Engineer: Which surface does this 73-residue minibinder cover? The target is a transcriptional regulatory protein from Gammaproteobacteria.

Target sequence: MFKIPVLIIEDIKEMSSLLSEHISGLYPYEIVGIAPTIADARMMINHLKPSLLILDNFLPDGTGLDLIKSLRAKDNPIDVIFVTAANDSKTAVTAVRYGAFDYLLKPFSLEQITDSLERYFEFNRSVHIEKGENINQSFVKRIYNTHLNPDNITKRPKGIDSITLQRVIDSFEKGKSYTACQISEKTAISRTTARRYLEYATNIGQLNADIEHGRVGRPQRIFSRIYNKQKDNKEL

Starting binder: SFEEDLKQILKNNENLSPKRAEGFLRNLVKRFGPQIDDPEDRKEFKKILKRFVKKYAKDDPKVEKRLMKVIDQ

Predicted complex (target, then binder):
């Protein structure tokens, strides 16, 4: 199963524990560990090879900014989300110039880090899906839109209506799974339309999809709702 | 050395929930373990992980058994 390995670099144990538990609950993230210092972070980057760092700037033995600078000096393109109290414009500009994916100021909500991780997931998917042999201007613009205009990435594609989408998602009962035909019947939407919304909702992480070997003799897609309870709205 | 590095990683992550501890150990075996070429060092790697599991799960035999399987695979 596809996973994005994450290292949390944060010296405050309550913060790192909360981030670890929250991010571990988000598809497709996994926490490979917690590093409370720059020295530990360097060692863990070497041994655990994370794809993404959640990085506080102020650490006992240096700054997160100096860490990313040193990684770039060695041509290490590891992705970084800064999560820090550093609020001066020079620090923010430098983080962007050294290729940070995002910069979040403390205090922040778990929703804010979730939104950043959703944007990062879409960016990661775009690069992963589009790793063909030819890069064109459309591909480049899509990556820039993912990074610079996050609202456009979460916007509905042509032919997806938000009211209908919510109606489809709301038709799911807790703990139950449904085919497109069953959702079509529950919502009074054509099967073709229901399938389009179900695939979209799966793609954006609102539904889970699986294969069921059904009574009709062919495997068929079955969908279930992903319940991420609002109890995850704790702020850090 | 790999022993010092491994022990430091384990120390920094000893307060994980049982659910997270399984994933953490699996990632150590998958990502750290292959870097160790010497057979005696591989034995010491596993010994250090098993010692950590015994301490971590000292009051929960079911958790200990589950985590030991991760190390032995």
């Amino acid at each position: 199963m596809f996973k994005i390995p994450v290292l949390i670099i944060e010296d405050i144990k309550e913060m790192s524990s909360l981030l670890s538990e929250h991010i571990s609950g988000l598809y497709p993230y996994e926490i490979v560990g917690i590093a409370p210092t720059i020295a530990d972070a360097r060692m863990m980057i070497n041994h655990l090879k994370p794809s993404l760092l959640i990085l506080d700037n102020f650490l006992p033995d240096g700054t997160g900014l100096d860490l990313i600078k040193s990684l770039r000096a060695k041509d290490n393109p590891i992705d970084v989300i800064f999560v820090t109290a550093a609020n001066d414009s020079k620090t923010a500009v430098t983080a962007v110039r050294y290729g940070a994916f995002d910069y979040l100021l403390k205090p922040f909500s778990l929703e804010q880090i979730t939104d950043s991780l959703e944007r990062y997931f879409e960016f990661n998917r775009s690069v992963h899906i589009e790793k063909g042999e030819n890069i064109n201007q459309s591909f480049v613009k899509r990556i820039y839109n993912t990074h610079l205009n996050p609202d456009n990435i979460t916007k509905r594609p042509k032919g997806i209506d938000s009211i209908t989408l919510q109606r489809v998602i709301d038709s799911f009962e807790k703990g139950k799974s449904y085919t497109a035909c069953q959702i079509s019947e529950k919502t009074a939407i054509s099967r073709t339309t229901a399938r389009r919304y179900l695939e979209y909702a799966t793609n954006i992480g609102q539904l889970n999809a699986d294969i069921e070997h059904g009574r009709v003799g062919r495997p068929q897609r079955i969908f279930s709702r992903i319940y991420n309870k609002q109890k995850d709205n704790k702020e850090l | 050395s790999f022993e010092e590095d491994l022990k430091q990683i384990l120390k920094n992550n000893e307060n994980l929930s049982p659910k997270r501890a399984e994933g953490f150990l699996r990632n150590l075996v998958k990502r750290f373990g292959p870097q160790i070429d010497d057979p005696e060092d591989r034995k010491e790697f596993k010994k250090i992980l098993k010692r950590f599991v015994k301490k971590y799960a000292k009051d929960d035999p079911k958790v200990e058994k589950r985590l030991m399987k991760v190390i032995d695979q």

Analyst: The binder's first two helices cover a target helix bearing D40, M43, M44, H47 and L48, the neighbouring stretch from E30 to P36, and a helix bearing E21 and S24. The patch has a hydrophobic middle and polar edges. Every structure and effect here is predicted, with no binding measurements behind it. Swaps are always in the binder, and the contact partners named are always the target's.

Engineer: Start with F32H. F32, on the binder's second helix, rests against H47. Is the swap predicted to be favourable or unfavourable for binding?

Analyst: Strongly unfavourable in the prediction, which no longer places the binder reliably. Histidine keeps a ring but is more polar, so I infer that this spot prefers a hydrophobic side chain.

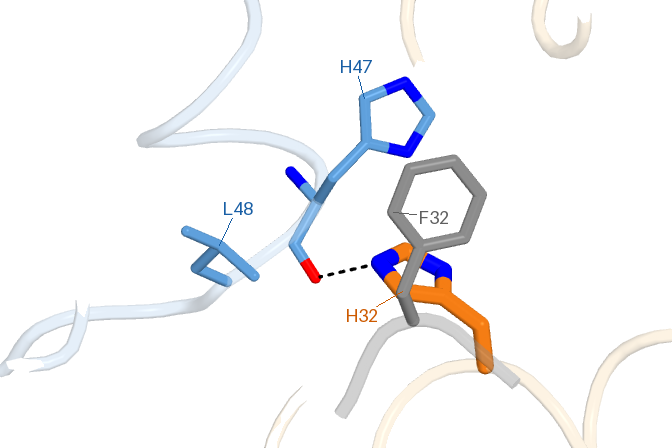
F32H beside target H47 and L48, with the old side chain gray, the new one orange and target residues blue. The close-ups each come from a single predicted structure, whose polar contacts are dashed; only those that persist from model to model count as bonds in the text.

Engineer: Take S17Y, F24W and Q35D together. S17, in a loop, hydrogen-bonds to E21. On the second helix, F24 grazes V32 and G33, and Q35 hydrogen-bonds to H47, including its backbone. Would I regret ordering this, going by predicted binding?

Analyst: Probably; predicted binding gets much worse, with no dependable docking. The larger rings may crowd the interface, or aspartate may fall short of H47, but the effects can't be separated.

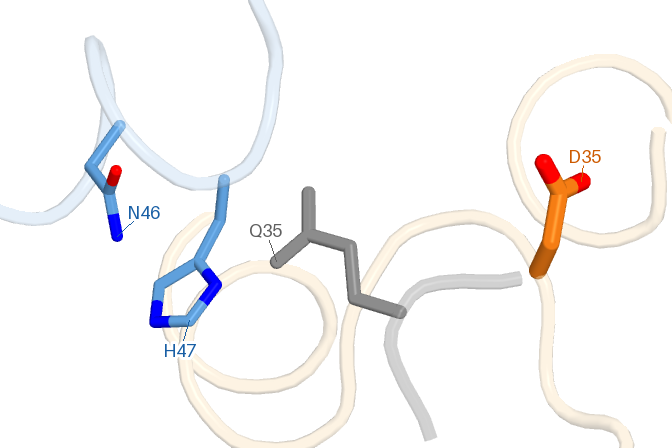
Q35D laid onto the earlier design's pose, with target N46 and H47.

Engineer: I only have budget for designs predicted to bind better. D5, on the first helix, lies against M43 and H47 and hydrogen-bonds to H47. Does D5E qualify?

Analyst: It doesn't; predicted binding falls steeply and the binder's placement becomes uncertain. The charge is unchanged, so the extra methylene probably puts the carboxylate in a poor position for H47.

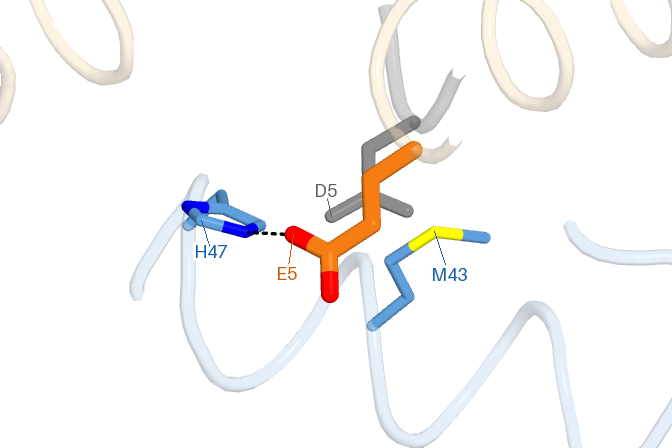
D5E with target M43 and H47.

Engineer: Judge N12I, L16A and R31K. N12, on the first helix, touches P36 and hydrogen-bonds to D40, while loop residue L16 brushes S20. R31, on the second helix, contacts P5 and L48, salt-bridges to E30 and hydrogen-bonds to the backbone of L48 and K49. Does predicted binding drop?

Analyst: Yes, it is predicted to drop sharply, leaving no credible complex. Isoleucine's side chain cannot hydrogen-bond to D40, and lysine lacks arginine's spread of donors. Either could contribute, as could the smaller side chain at 16.

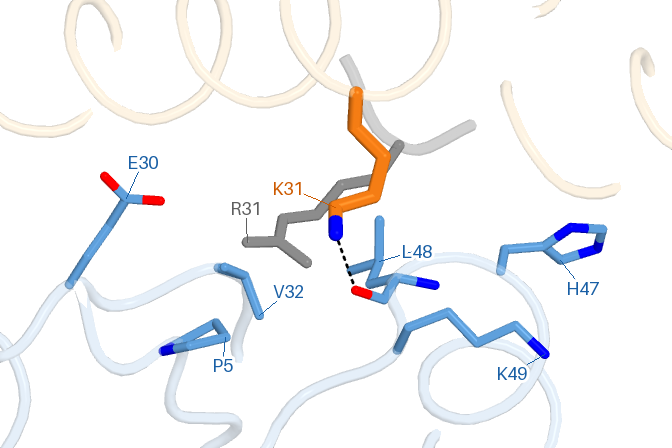
R31K with target P5, E30, L48 and K49.

Engineer: What about F24K alone? F24 only skims V32 and G33. Favourable or unfavourable in the model?

Analyst: Very unfavourable; the model finds no convincing arrangement. Such light contacts don't explain that. The ring may support the binder's own fold, or a charge may be costly beside this hydrophobic stretch.

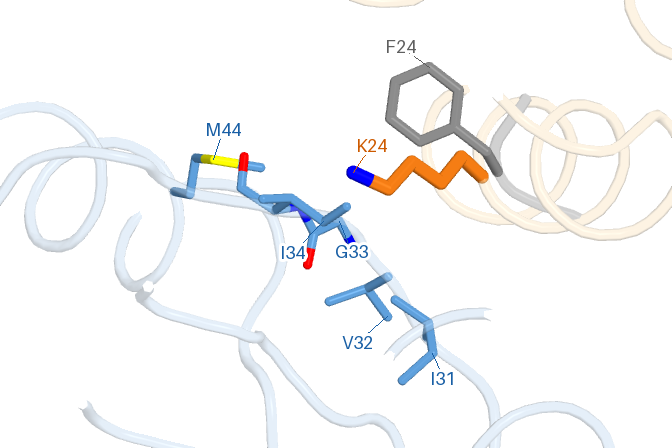
F24K laid onto the earlier design's pose, with target I31, V32, G33 and I34.

Engineer: Consider R31N, replacing the arginine that reaches P5, E30, L48 and K49. Does the prediction suggest I'd regret it?

Analyst: No, it improves predicted binding and becomes the best design so far. N31 keeps the hydrogen bond to the L48 backbone and sits against L48 and K49. The binder's R26 takes over the E30 salt bridge, its Q8 hydrogen-bonds to D40, and its R20 settles against I31. A short amide apparently satisfies the backbone while letting other residues adjust.

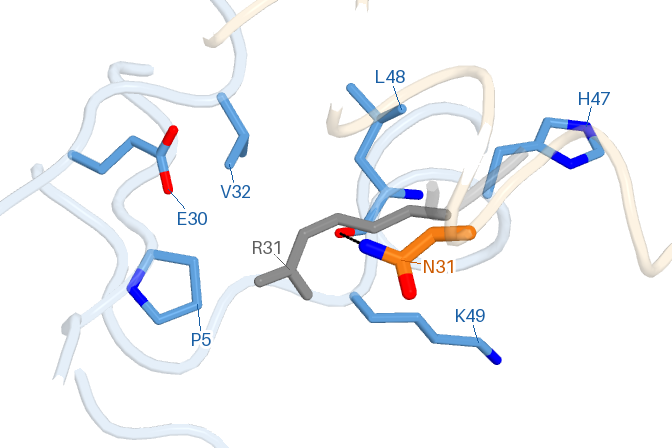
R31N with target E30, L48 and K49.

Engineer: With N31 carried forward, does I9M earn a place in my budget? I9, on the first helix, nestles against M43, M44 and H47.

Analyst: It doesn't; computed binding goes far down, without a trustworthy pose. Methionine is also hydrophobic, so the cause is unclear. Its longer, unbranched shape may fit poorly in this particular design.

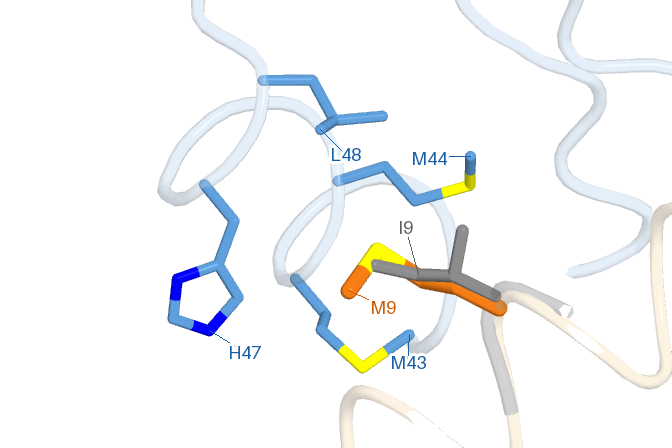
I9M with target M43, M44, H47 and L48.

Engineer: Judge N12V, R26W and L28A. N12 meets P36 and D40. On the second helix, R26 pairs with E30 and L28 leans on L48. Does modelled binding drop?

Analyst: Yes, heavily, and the model cannot settle on a placement. The swaps remove a hydrogen-bonding amide, a positive charge and hydrophobic bulk, so any of them could be responsible.

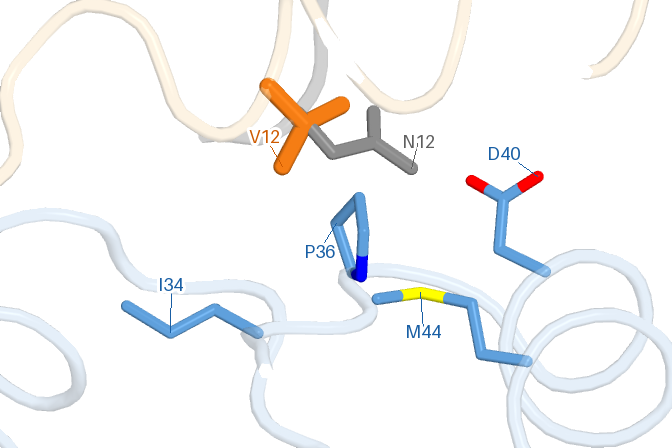
N12V laid onto the earlier design's pose, with target P36 and D40.

Engineer: Now N12H, N13F and R20Q. N12 hydrogen-bonds to D40, neighbouring N13 touches G33 and hydrogen-bonds to the I34 backbone, and R20, on the second helix, lies on I31. Is the predicted effect favourable or unfavourable?

Analyst: Markedly unfavourable, with no reliable complex predicted. Rings may be awkward replacements for small amides here, and phenylalanine cannot make N13's kind of side-chain hydrogen bond. No swap is isolated, though.

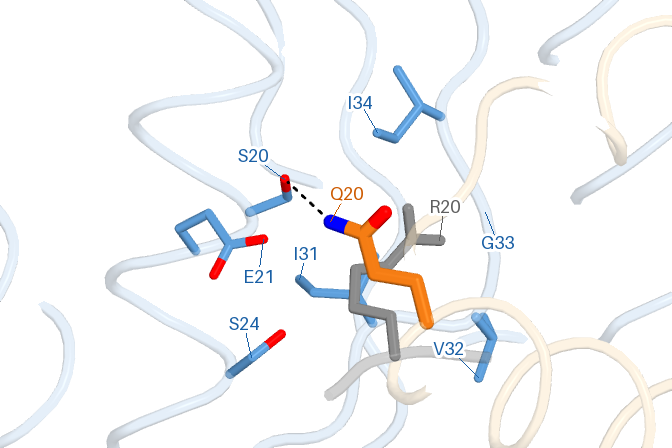
R20Q with target S20, E21, S24 and I31.

Engineer: Would I regret N31Q with Q35L, on predicted binding? N31 touches L48 and K49 and hydrogen-bonds to the L48 backbone. Q35 now hydrogen-bonds to H47 and the N46 backbone.

Analyst: Probably; it is predicted to bind far worse. Q31 still touches L48 and K49 but loses the backbone bond, and L35 makes no lasting contact. The binder's I9 gains L48 and its R20 hydrogen-bonds to S20, but its R26 loses E30 and its L28 loses L48. Lost polar anchoring is a plausible cause.

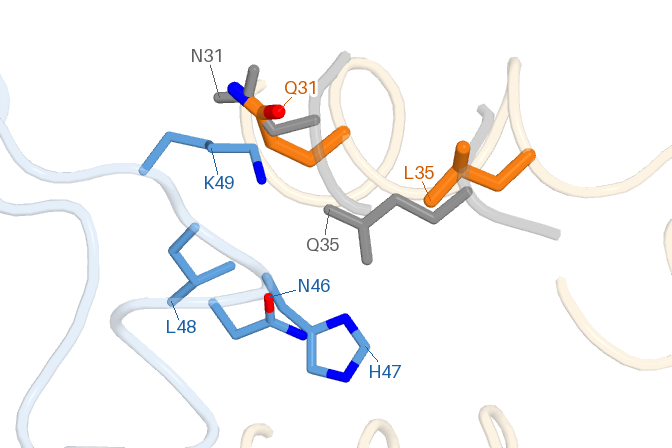
N31Q and Q35L with target N46, H47, L48 and K49.

Engineer: Does D5E with G23S qualify for the budget? D5 still contacts M43 and H47, and G23, on the second helix, just grazes E30.

Analyst: It doesn't; expected binding goes down a long way, and the docking is unresolved. D5E did the same alone in the starting design, so it may suffice here. The serine's effect is unknown.

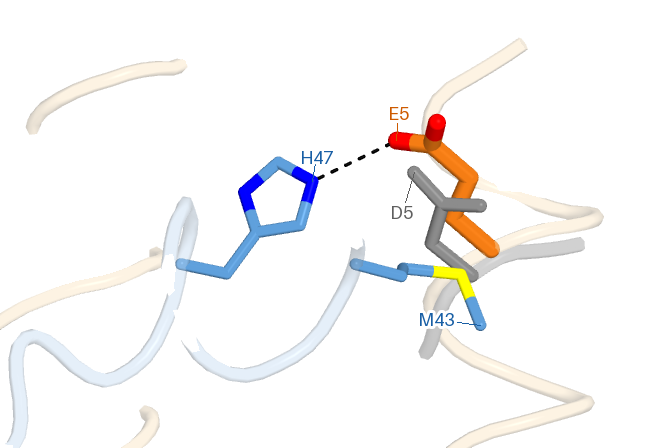
D5E with target M43 and H47.

Engineer: Judge R20E, N27Q and Q35M, all on the second helix. R20 touches I31, N27 touches V32, and Q35 hydrogen-bonds to N46 and H47. Is binding predicted to drop?

Analyst: Yes, a large drop is predicted, with no clear pose. Glutamate at 20 might repel the target's E21, and methionine is a poor hydrogen-bond partner. The lengthening at 27 could also matter.

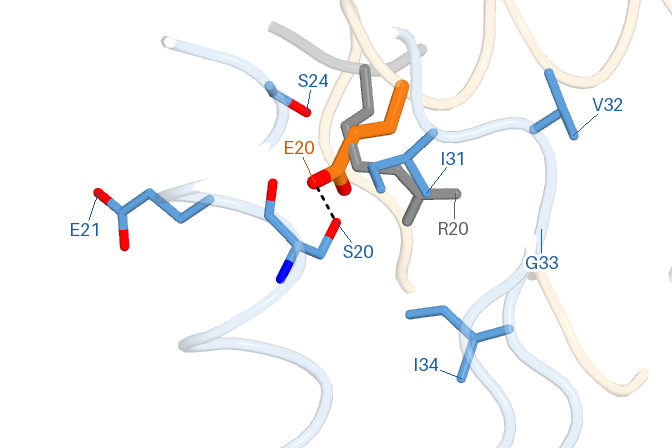
R20E with target S20, E21, S24 and I31.

Engineer: L28 rests on the target's L48. Is L28V favourable or unfavourable for computed binding?

Analyst: Strongly unfavourable in the prediction, although V28 still touches L48. The binder's Q8 loses D40, and its R20 shifts from I31 toward E21 and S24. Valine is shorter and less suited to helices, so it may change how the binder sits.

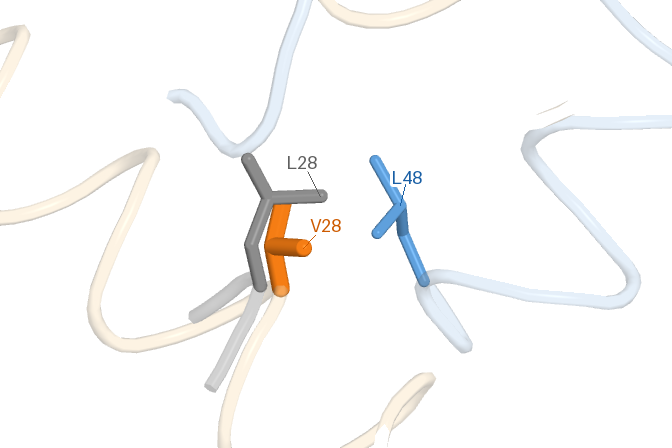
L28V with target L48.

Engineer: K19, early in the second helix, only brushes E21, S24 and G25. Is K19E an order I'd regret, by the model?

Analyst: Probably; predicted binding gets worse, though less drastically. E19 holds no persistent contact, Q8 loses its hydrogen bond to D40, and R20 leaves I31. Repulsion from the target's E21 is a reasonable inference.

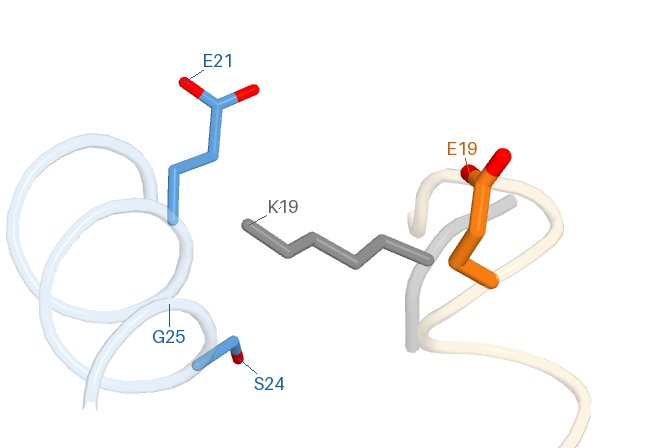
K19E with target E21, S24 and G25.

Engineer: Does N31L make the budget? N31 has that hydrogen bond to the L48 backbone and touches L48 and K49.

Analyst: It doesn't; predicted binding plunges, and no placement is convincing. Leucine is similar in size but has no side-chain donor. Along with the glutamine design, this suggests that both polarity and reach matter here.

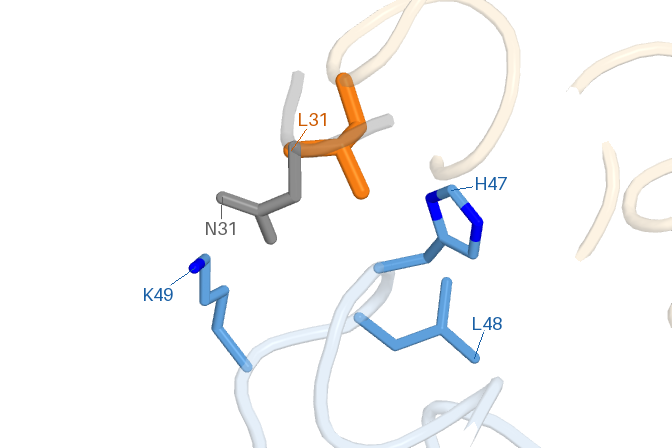
N31L with target H47, L48 and K49.

Engineer: Judge R20A, F32L and I48L. R20 lies on I31 and F32 on H47, while the binder's I48, in its third helix, has no regular target contact. Does predicted binding drop?

Analyst: No, it is predicted to climb, making this the best design so far. A20 lightly touches S20, S24 and I31, L32 keeps H47, and the binder's L48 stays off the interface. N13 and L16 gain contact with I34, and F24 forms a backbone-to-backbone hydrogen bond with I31, although Q8 loses D40 and S17 loses its bond to E21. Smaller side chains may allow a closer fit, but no single swap can take the credit.

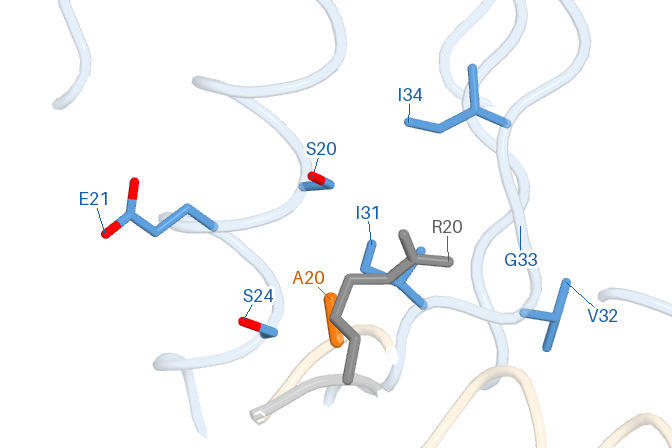
R20A with target S20, S24, I31 and I34.

Engineer: Keeping those swaps, take A20G. A20 sits lightly against S20, S24 and I31. What is the prediction, favourable or unfavourable?

Analyst: Unfavourable; predicted binding falls. G20 still skims S24 and I31, so the contacts explain little. Glycine may loosen the helix that alanine supports.

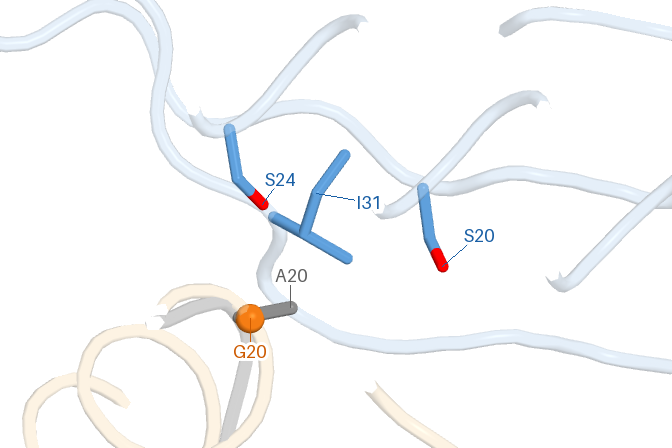
A20G with target S20, S24 and I31.

Engineer: Would I regret I9M with Q35E, in terms of predicted binding? In the best design so far, I9 contacts M43 and M44, and Q35 hardly reaches H47.

Analyst: No, predicted binding improves, and both swaps are kept. M9 extends to L48 while holding M43 and M44. E35 hydrogen-bonds to H47 and salt-bridges to K49. A20 firms up against I31, and F24 trades G33 for V32. I9M alone fared badly earlier, so either E35 outweighs its cost or the intervening swaps let methionine fit.

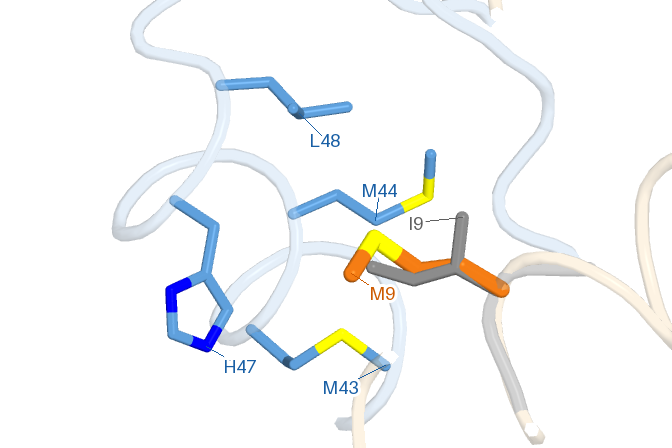
I9M with target M43, M44, H47 and L48.

Engineer: Which design comes out best overall?

Analyst: That one, with I9M, R20A, N31 in place of R31, F32L, Q35E and I48L. It is predicted to bind far better than the start, and its modelled interface is confident.

Final binder: SFEEDLKQMLKNNENLSPKAAEGFLRNLVKNLGPEIDDPEDRKEFKKLLKRFVKKYAKDDPKVEKRLMKVIDQ

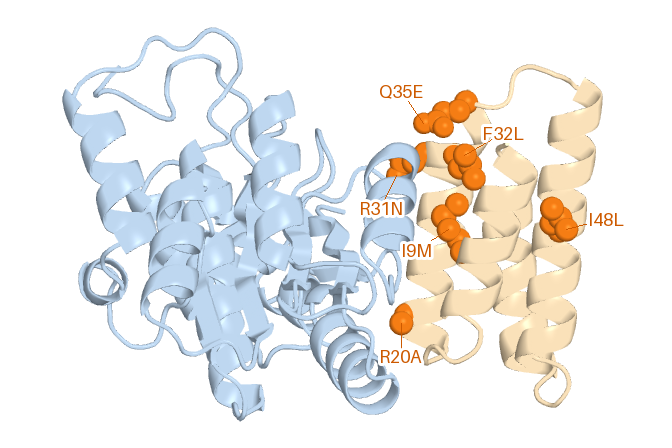
The final complex, with the target pale blue, the binder pale orange and side chains changed from the start as orange spheres.

Engineer: What does this target want from a binder?

Analyst: The predictions favour hydrophobic side chains over the target's M43, M44, H47 and L48: leucine at binder positions 28 and 32, and isoleucine or methionine at 9, depending on the rest of the design. Around them, they favour polar groups of suitable reach: D5 for H47, N12 for D40, N13 for the I34 backbone, N31 for the L48 backbone, R26 for E30, and E35 for H47 and K49. Along the target's I31 to I34, the favoured design has A20, F24 and L16. Support for positions 12, 13, 16, 26 and 35, and for leucine at 32, comes only from contacts and combined swaps.

The predictions argue against glutamate at 5 or 19, glycine at 20, lysine at 24, valine at 28, leucine at 31 and histidine at 32. Even a swap that preserves charge or hydrophobicity can disturb the modelled fit, so length and shape deserve as much attention as chemistry.